# A helical minibinder against an actinobacterial L,D-transpeptidase

## The surface under the binder

The surface covered here is a largely greasy patch of β-strands, edged by loops rich in proline and glycine. It belongs to an L,D-transpeptidase from Actinomycetota, one of a family of enzymes that crosslink the bacterial cell wall. The binder is an 86-residue helical minibinder. Nothing here comes from the bench: the structures are computed models, and each effect is called from how a structure prediction model rates the interface.

Target sequence: MARALAKALRTNRRQIATELIVREVKPRVTPANFGPVVIIFRGSNKLTLFDGPTVVQTFGVATGSSEYPTPLGNYSVATKQMNPWWIPPPDSDWAKDEEPVPPGPGNPLGTRWMGLTAPLVGIHGTPDAASIGYSRSHGCIRMRVPEAEWLFDRISVGTPVLIVSA

Starting binder sequence: SEEEFEQLMKEMFEAFEDVYEELKEKYDVDEDDPEALKKLLAEMYRELFRRYARPPWSREELREFLEELYRRMREFARERGVDLPD

Predicted starting complex, target first:
Amino acid sequence: MARALAKALRTNRRQIATELIVREVKPRVTPANFGPVVIIFRGSNKLTLFDGPTVVQTFGVATGSSEYPTPLGNYSVATKQMNPWWIPPPDSDWAKDEEPVPPGPGNPLGTRWMGLTAPLVGIHGTPDAASIGYSRSHGCIRMRVPEAEWLFDRISVGTPVLIVSA
Amino acid sequence: SEEEFEQLMKEMFEAFEDVYEELKEKYDVDEDDPEALKKLLAEMYRELFRRYARPPWSREELREFLEELYRRMREFARERGVDLPD
């Protein structure tokens, strides 16, 4: 049992690595594919888009700080907005004095918002690229703006989003 | 535990036919329309993932979950005339 599992993992890792090295920006998603699943690895600050068992792309992300951790769980994309207004969360202690920010440069959400079924949690762009790779947010998952735009075009309302501790 | 993971996988696989029929009825899908059937199977995959993926699993268990779910979905689809990519 352990040997068979180890063999399967090595084979899968090699295929995944090959896919990452040679894949272009365009994913190979077709109507016959099972559609996208997003997995967010909170502990390593990574977001991976899967098409079935195949890694399409992995991104570095920011996740929540120890004070405002990104909640683990099995969620789905609930909403999608291009060029969003940022509306301070009404019940947050960290945003209570903030004013809404219109779309455009400096907007904390960048150009794309992908809200999850978890309350007040979403995947979005950020003007703060320095935060990527660290647990610095107030719970949301931050992406570099072009990478958030890439992901936005490849997922839909209902796309599963799993957030795990790894 | 490993036993809990194996039991969950068994329950998921046993649910395939029921989930398929539920979604077929919900969306009034014509199985003889290949495009509609492909969309149904894709929605079935997402629904099974939504019902049965239950963190926190180890990275290894998560990968096994993804691999086994896809492999069984591919077999299920082939039984209905749909050939899914490796």
């Amino acid at each position: 049992m352990a040997r068979a599992l180890a063999k399967a993992l090595r084979t899968n890792r090699r295929q995944i690595a090959t896919e990452l090295i040679v894949r272009e920006v365009k994913p190979r998603v077709t109507p016959a594919n099972f559609g996208p699943v997003v997995i967010i690895f909170r502990g390593s600050n990574k977001l991976t888009l899967f098409d079935g068992p195949t890694v399409v792309q992995t991104f570095g992300v920011a996740t929540g700080s120890s004070e405002y951790p990104t909640p683990l769980g099995n969620y789905s994309v609930a909403t999608k907005q291009m060029n969003p207004w940022w509306i301070p969360p009404p019940d947050s202690d960290w945003a209570k004095d903030e004013e809404p920010v219109p779309p455009g440069p400096g907007n904390p959400l960048g150009t794309r918002w992908m809200g999850l079924t978890a309350p007040l949690v979403g995947i979005h762009g950020t003007p703060d690229a320095a935060s990527i790779g660290y647990s610095r947010s107030h719970g949301c998952i931050r992406m570099r703006v072009p990478e958030a735009e890439w992901l936005f075009d490849r997922i839909s309302v209902g796309t599963p989003v799993l957030i795990v501790s790894a | 535990s490993e036993e809990e993971f194996e039991q969950l996988m068994k329950e998921m696989f046993e649910a395939f036919e029921d989930v398929y029929e539920e979604l077929k009825e919900k969306y009034d899908v014509d199985e003889d329309d290949p495009e509609a059937l492909k969309k149904l199977l894709a929605e079935m995959y997402r629904e099974l993932f939504r019902r049965y993926a239950r963190p926190p699993w180890s990275r290894e268990e998560l990968r096994e979950f993804l691999e086994e779910l896809y492999r069984r979905m591919r077999e299920f689809a082939r039984e209905r005339g749909v050939d899914l990519p490796d």

On the target, Val37, Ile39, Phe41 and Phe50 offer hydrophobic side chains from the strands, with Leu162 close by. Phe34 stands out on a loop, and Asn74, Gly158 and Pro160 add polar and backbone features. The binder answers with two helices and the loop between them. Helix 2 brings Ala42, Tyr45, Arg46, Phe49 and Arg50; the loop brings Ala53 and Pro55; helix 3 brings Arg59, Leu62, Leu66, Tyr70 and Met73. This starting design is the first parent.

## Helix 2 along Phe34 and Asn74

The first candidate carries Y52F, near the end of helix 2. I'd call Y52F neutral for binding the target, as a prediction, and the parent stays as it is. Tyr52 has no steady contact with the target, and neither does Phe52. The edit removes only a hydroxyl, so a small effect is unsurprising. The model also shows the binder's Arg59 side chain gaining a hydrogen bond to the backbone of target Ala166, with no visible benefit overall.

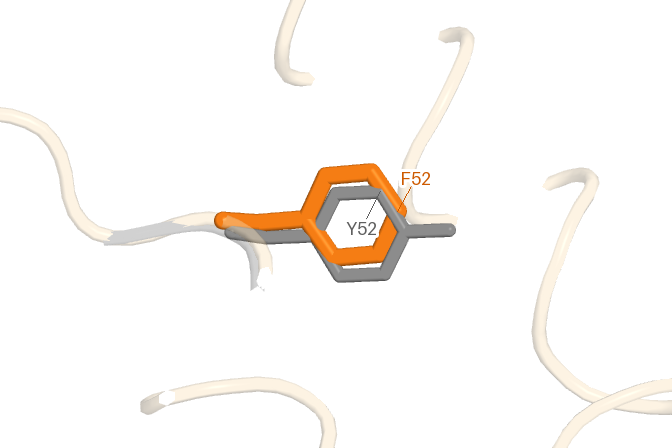
Y52F in close-up, with the old side chain in gray and the new one in orange; target residues would be blue, but none is close enough to be drawn. Throughout, dashed lines are the polar contacts of just the one model drawn; only those that persist from model to model count as bonds in the text.

The next candidate combines Y45R on helix 2 with E64S on helix 3. Against the target, this double variant is predicted to perform far worse than the parent, which is kept. In the parent, Tyr45 packs against target Phe34, while Glu64 has no steady target contact. The variant has no reliably modelled placement, so its new contacts can't be read. Trading an aromatic ring for a charged chain beside Phe34 is a likely problem, but this pair alone can't separate the two edits.

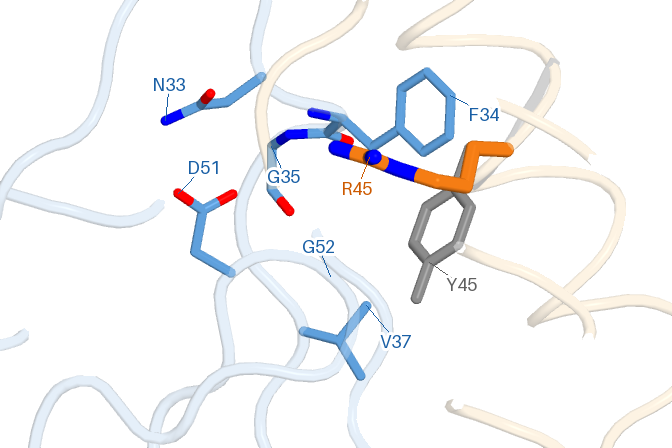
Y45R, laid onto the earlier design's pose, near target residues Phe34, Val37 and Gly52.

Another pair follows: R50A on helix 2 with E64A on helix 3. After R50A and E64A, the predicted affinity for the target is far lower, and the parent is unchanged. Arg50 does several jobs there: its backbone hydrogen-bonds to target Asn74, its side chain hydrogen-bonds to the backbone of Gly158, and it packs on Pro160. Alanine is too short and nonpolar to replace that side-chain hydrogen bond, which probably matters. Glu64 again starts without a steady contact, but its share in the loss stays open, and the variant's pose is too uncertain to show what remains.

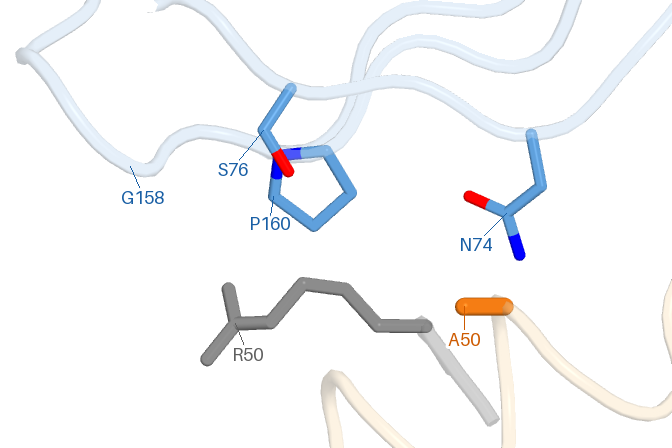
R50A in close-up, with target residues Asn74, Ser76, Gly158 and Pro160.

Y45L then tests position 45 by itself. Swapping in Y45L is expected to leave the binder a far weaker binder of the target, so Tyr45 stays in the parent. Leucine is hydrophobic but lacks the aromatic ring that Tyr45 lays against Phe34. Since Leu45 and the Arg45 variant both fare badly, an aromatic side chain seems to be what suits this spot, more than greasiness alone. The model gives no trustworthy pose for Leu45.

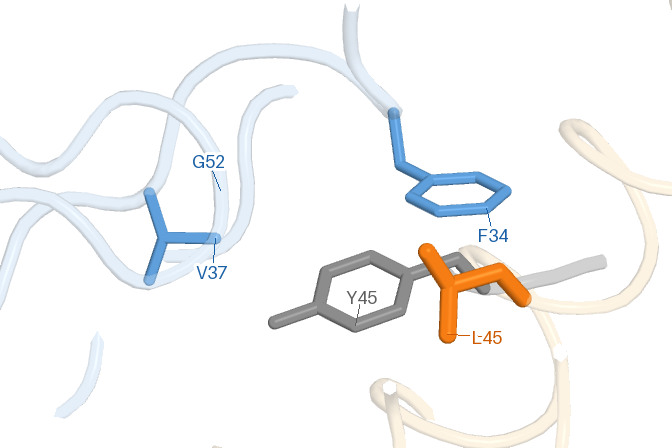
Y45L in close-up, with target residues Phe34, Val37 and Gly52.

## Helix 3 over Ile39 and Phe50

Attention moves to helix 3 with L66R. I'd call L66R a loser for binding the target, by a plain margin in the prediction, and the parent keeps Leu66. That leucine packs on target Ile39 and Phe50. Arg66 still reaches Phe50 but no longer packs on Ile39. The whole pose shifts as well: the binder's Leu62 gives up Ile39 and Phe41 for Val164, and Pro55 picks up Leu72. A likely reason for the loss is that a charged side chain is poorly matched to such a hydrophobic patch.

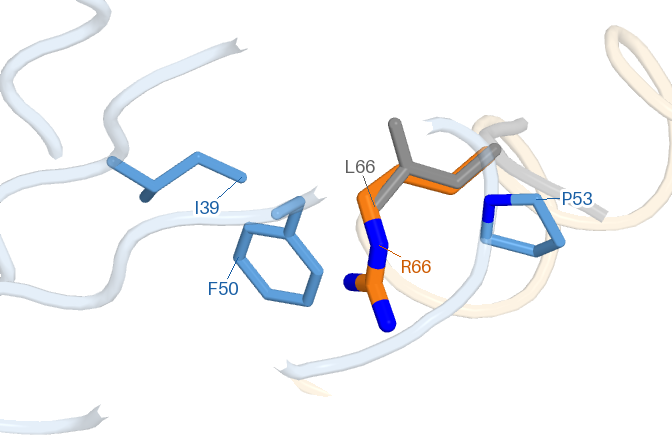
L66R in close-up, with target residues Ile39, Phe50 and Pro53.

At the same position, the next candidate carries L66Y. Against the target, the L66Y variant is predicted to perform far worse than the parent, so leucine remains. Tyrosine is uncharged, so charge can't be the only thing that matters at position 66. It is also bulkier than leucine and carries a polar hydroxyl, and either could be at fault. No dependable pose emerges to settle which.

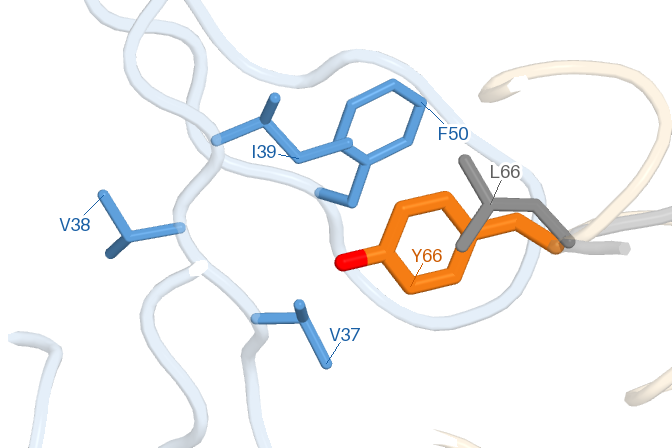
L66Y in close-up, with target residues Val37, Val38, Ile39 and Phe50.

## The loop at Asn74 and the outer face of helix 2

A53Q sits in the loop between helices 2 and 3. After A53Q, the predicted affinity for the target is far lower, and the parent goes forward unaltered. Ala53 packs on target Leu162, and its backbone hydrogen-bonds to Asn74. Glutamine has a backbone too, so that bond is not ruled out by chemistry. The likelier trouble is a larger, polar side chain where a small one sits against Leu162, though the variant's placement is too unsure to confirm it.

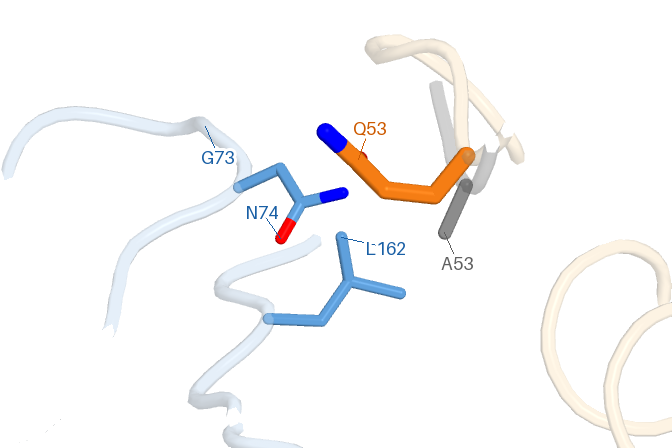
A53Q, laid onto the earlier design's pose, near target residues Gly73, Asn74 and Leu162.

K38R lies near the start of helix 2. Swapping in K38R is predicted to leave the binder a stronger binder of the target, and Arg38 is carried into the new parent. Neither Lys38 nor Arg38 makes a steady target contact in these models. Both are positively charged, so the edit is conservative, and the contacts do not explain the gain.

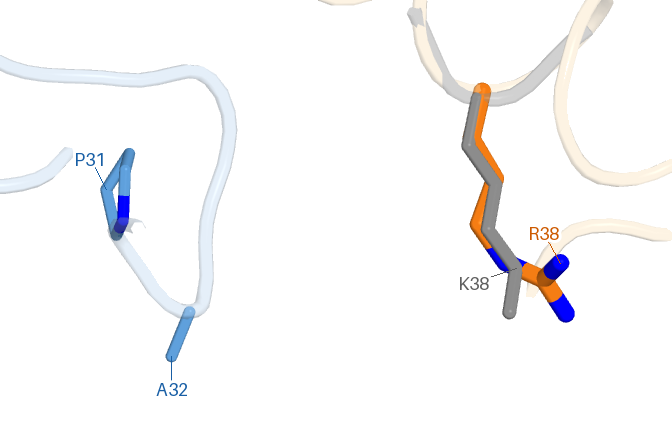
K38R in close-up, with target residues Pro31 and Ala32.

## Both helices across the hydrophobic strands

The next candidate pairs L62W with Y70F, both on helix 3. I'd call the pair a loser for binding the target, with a large predicted drop, and the parent retains Leu62 and Tyr70. Leu62 packs on target Ile39 and Phe41; Tyr70 packs on Phe34, Gly52 and Pro53. One edit enlarges a side chain and the other removes a hydroxyl. With no settled pose and two changes at once, the blame can't be assigned.

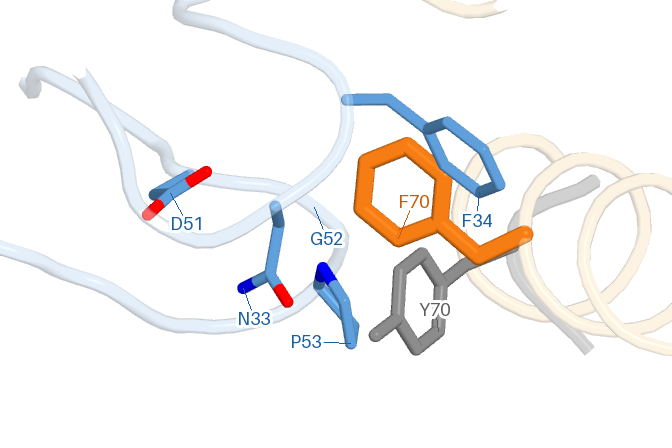
Y70F, laid onto the earlier design's pose, near target residues Phe34, Gly52 and Pro53.

L66K returns to the leucine over Ile39 and Phe50. Against the target, the L66K variant is predicted to perform far worse than the parent, and Leu66 stays. Lysine, like arginine, puts a positive charge where leucine offers only hydrophobic surface. With Arg, Tyr and Lys all predicted to weaken binding, a compact, nonpolar side chain looks like the best match here. The pose of Lys66 itself is not well defined.

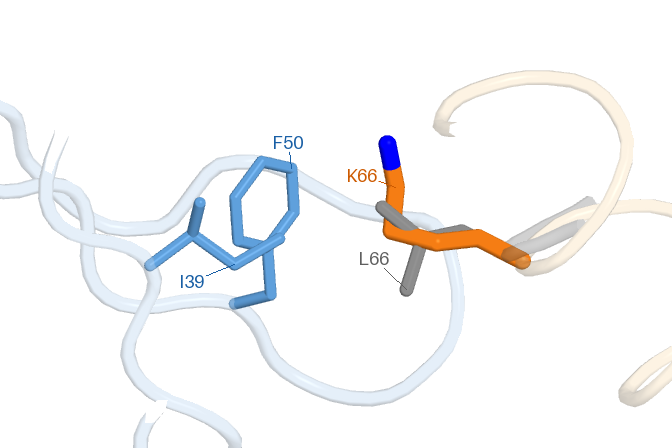
L66K in close-up, with target residues Ile39 and Phe50.

F49S changes the middle of helix 2's contact face. After F49S, the predicted affinity for the target is far lower, so Phe49 is kept in the parent. Phe49 packs on target Val37, Pro160 and Leu162, and its backbone hydrogen-bonds to Asn74. Serine is small and polar, and it probably leaves that hydrophobic ground uncovered. The model can't place the variant firmly enough to list replacement contacts.

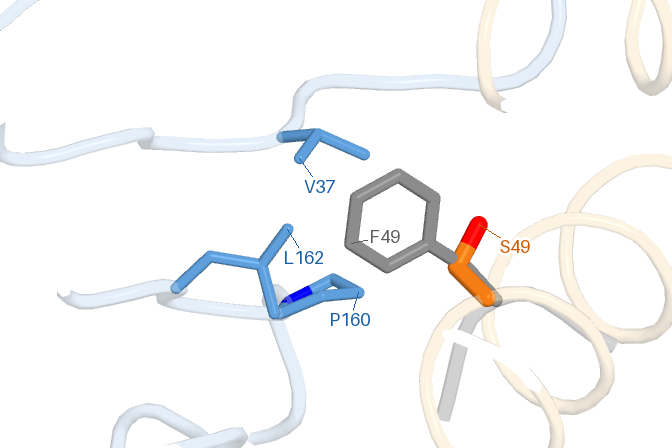
F49S, laid onto the earlier design's pose, near target residues Val37, Pro160 and Leu162.

One helical turn earlier lies R46E. Swapping in R46E is expected to leave the binder a far weaker binder of the target, and the parent holds on to Arg46. There, Arg46 packs on target Pro160. Glutamate is shorter and reverses the charge; either change could hurt, and the unsettled pose doesn't distinguish them.

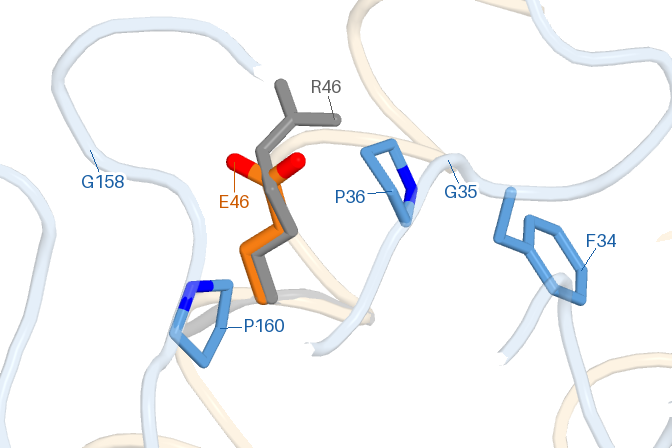
R46E, laid onto the earlier design's pose, near target residues Phe34, Gly158 and Pro160.

L62R takes position 62 on its own. I'd call L62R a loser for binding the target, again by a large predicted margin, and the parent is not changed. Leu62 lies on target Ile39 and Phe41, a setting that likely disfavors a long, charged side chain. This says that arginine is a poor choice here, but it doesn't settle what tryptophan did in the earlier pair. Here too, the new contacts can't be trusted.

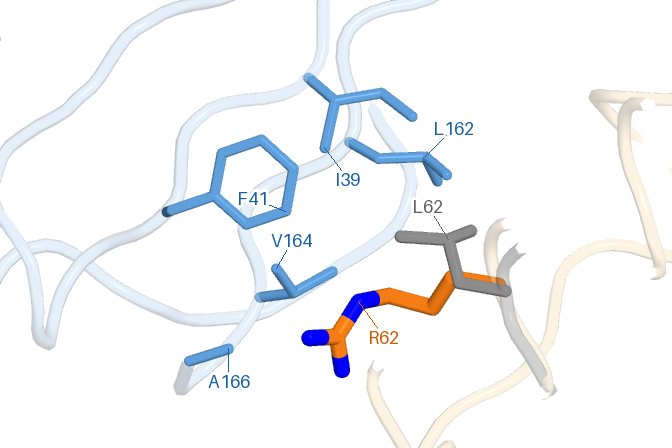
L62R, laid onto the earlier design's pose, near target residues Ile39, Phe41 and Val164.

## Around Phe34 and the loop beside Leu72

A42Q sits on helix 2, one turn before Arg46. Against the target, the A42Q variant is predicted to perform far better than the parent, and Gln42 joins Arg38 in the new one. Ala42 packs on target Phe34; Gln42 does so too and also covers Gly35. Nearby, the binder's Arg46 side chain gains hydrogen bonds to Ser156 and to the backbone of Val157, and packs on Gly158. The longer side chain and the better-anchored arginine plausibly both contribute.

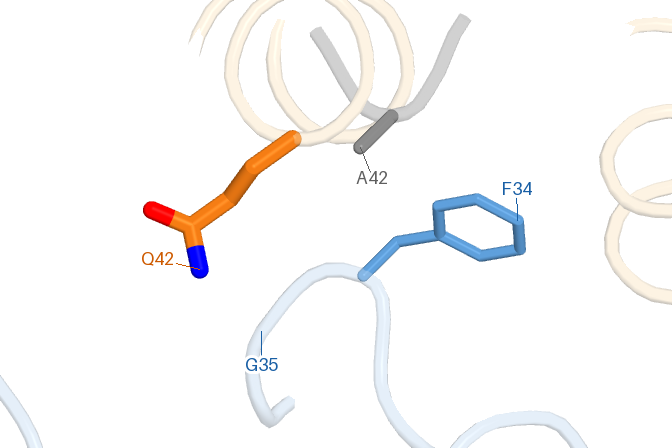
A42Q in close-up, with target residues Phe34 and Gly35.

E68R reverses a charge on helix 3. After E68R, the predicted affinity for the target is about the same, and the parent keeps Glu68. Neither side chain has a steady target contact, which fits the small effect. The pose does shift, and Gln42 loses its packing on Gly35, so that particular contact may not be essential.

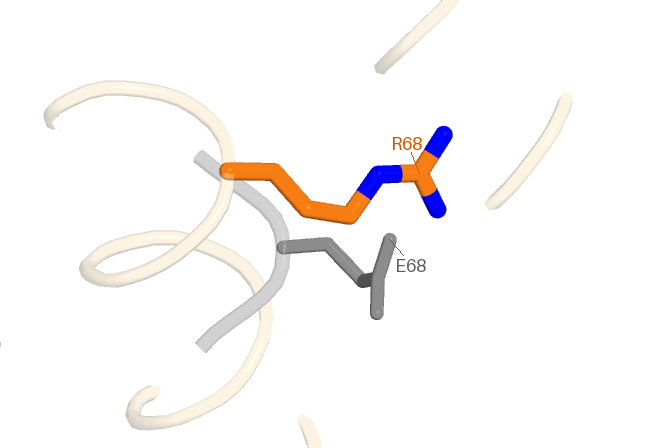
E68R in close-up, with no target residue close enough to be drawn.

The last candidate joins K10R on helix 1 with P56D in the loop after helix 2. Swapping in both is predicted to leave the binder a stronger binder of the target, and both are carried forward. Position 10 has no steady target contact before or after. Pro56 only grazes Leu72 and Ser165, and Asp56 loses even that. Next door, however, Pro55 gains packing on Leu72 and a backbone-to-backbone hydrogen bond with Ser165. Leu62 gains Val164, while Arg59 lets go of Ala166 and Leu66 of Ile39. The new loop contacts may help, but the two edits can't be credited separately.

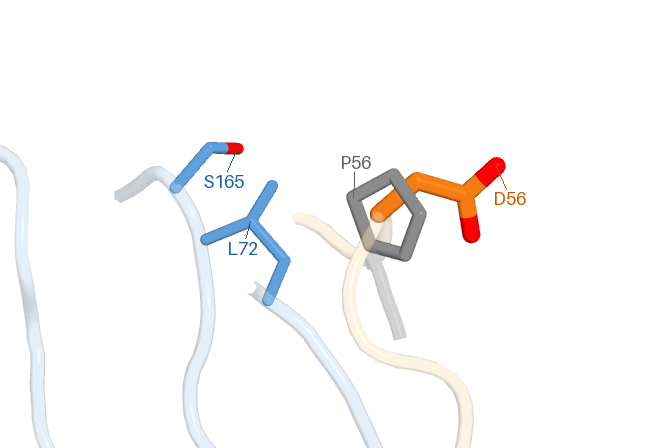
P56D in close-up, with target residues Leu72 and Ser165.

## The finished interface

The overall best is this last parent, which combines K10R, K38R, A42Q and P56D. It is predicted to bind far more strongly than the starting design, and its modelled interface is confident.

Final binder sequence: SEEEFEQLMREMFEAFEDVYEELKEKYDVDEDDPEALRKLLQEMYRELFRRYARPDWSREELREFLEELYRRMREFARERGVDLPD

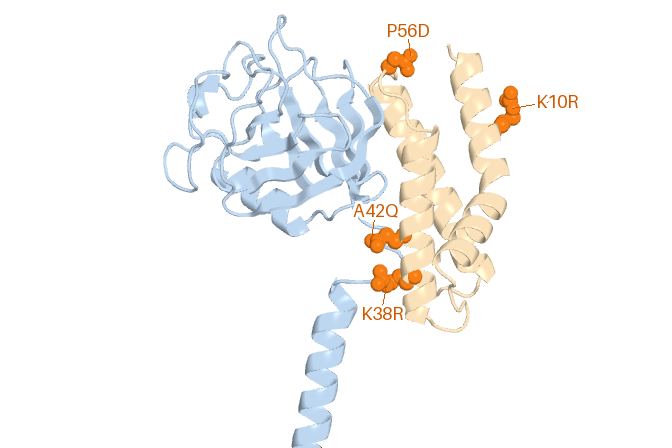
The whole final complex, with the target in pale blue, the binder in pale orange and the side chains that differ from the start as orange spheres.

## What this target wants from a binder

The predictions favor a helix 2 that keeps an aromatic residue at 45 against target Phe34 and a large hydrophobic one at 49 over Val37, Pro160 and Leu162. Glutamine at 42 is preferred to alanine. Arginine at 46 suits the Ser156 to Pro160 stretch, and glutamate does not. Arginine at 50 probably matters for its hydrogen bond to Gly158, although its only test came alongside a change at 64.

In the loop, a small residue at 53 is favored beside Leu162 and Asn74. On helix 3, leucine is favored at 62 and 66. Arginine is disfavored at both, as are lysine and tyrosine at 66. Leu66 no longer packs on Ile39 in the final model, so its fit to the hydrophobic patch seems to matter more than that one contact. Tyr70 is best left alone, since its only test was paired with L62W.

Edits away from the contacts are harder to read: those at 52 and 68 change little, while K38R helps without a visible reason. The clearest things to avoid are charge on the hydrophobic strands, loss of the ring facing Phe34, and bulk at position 53.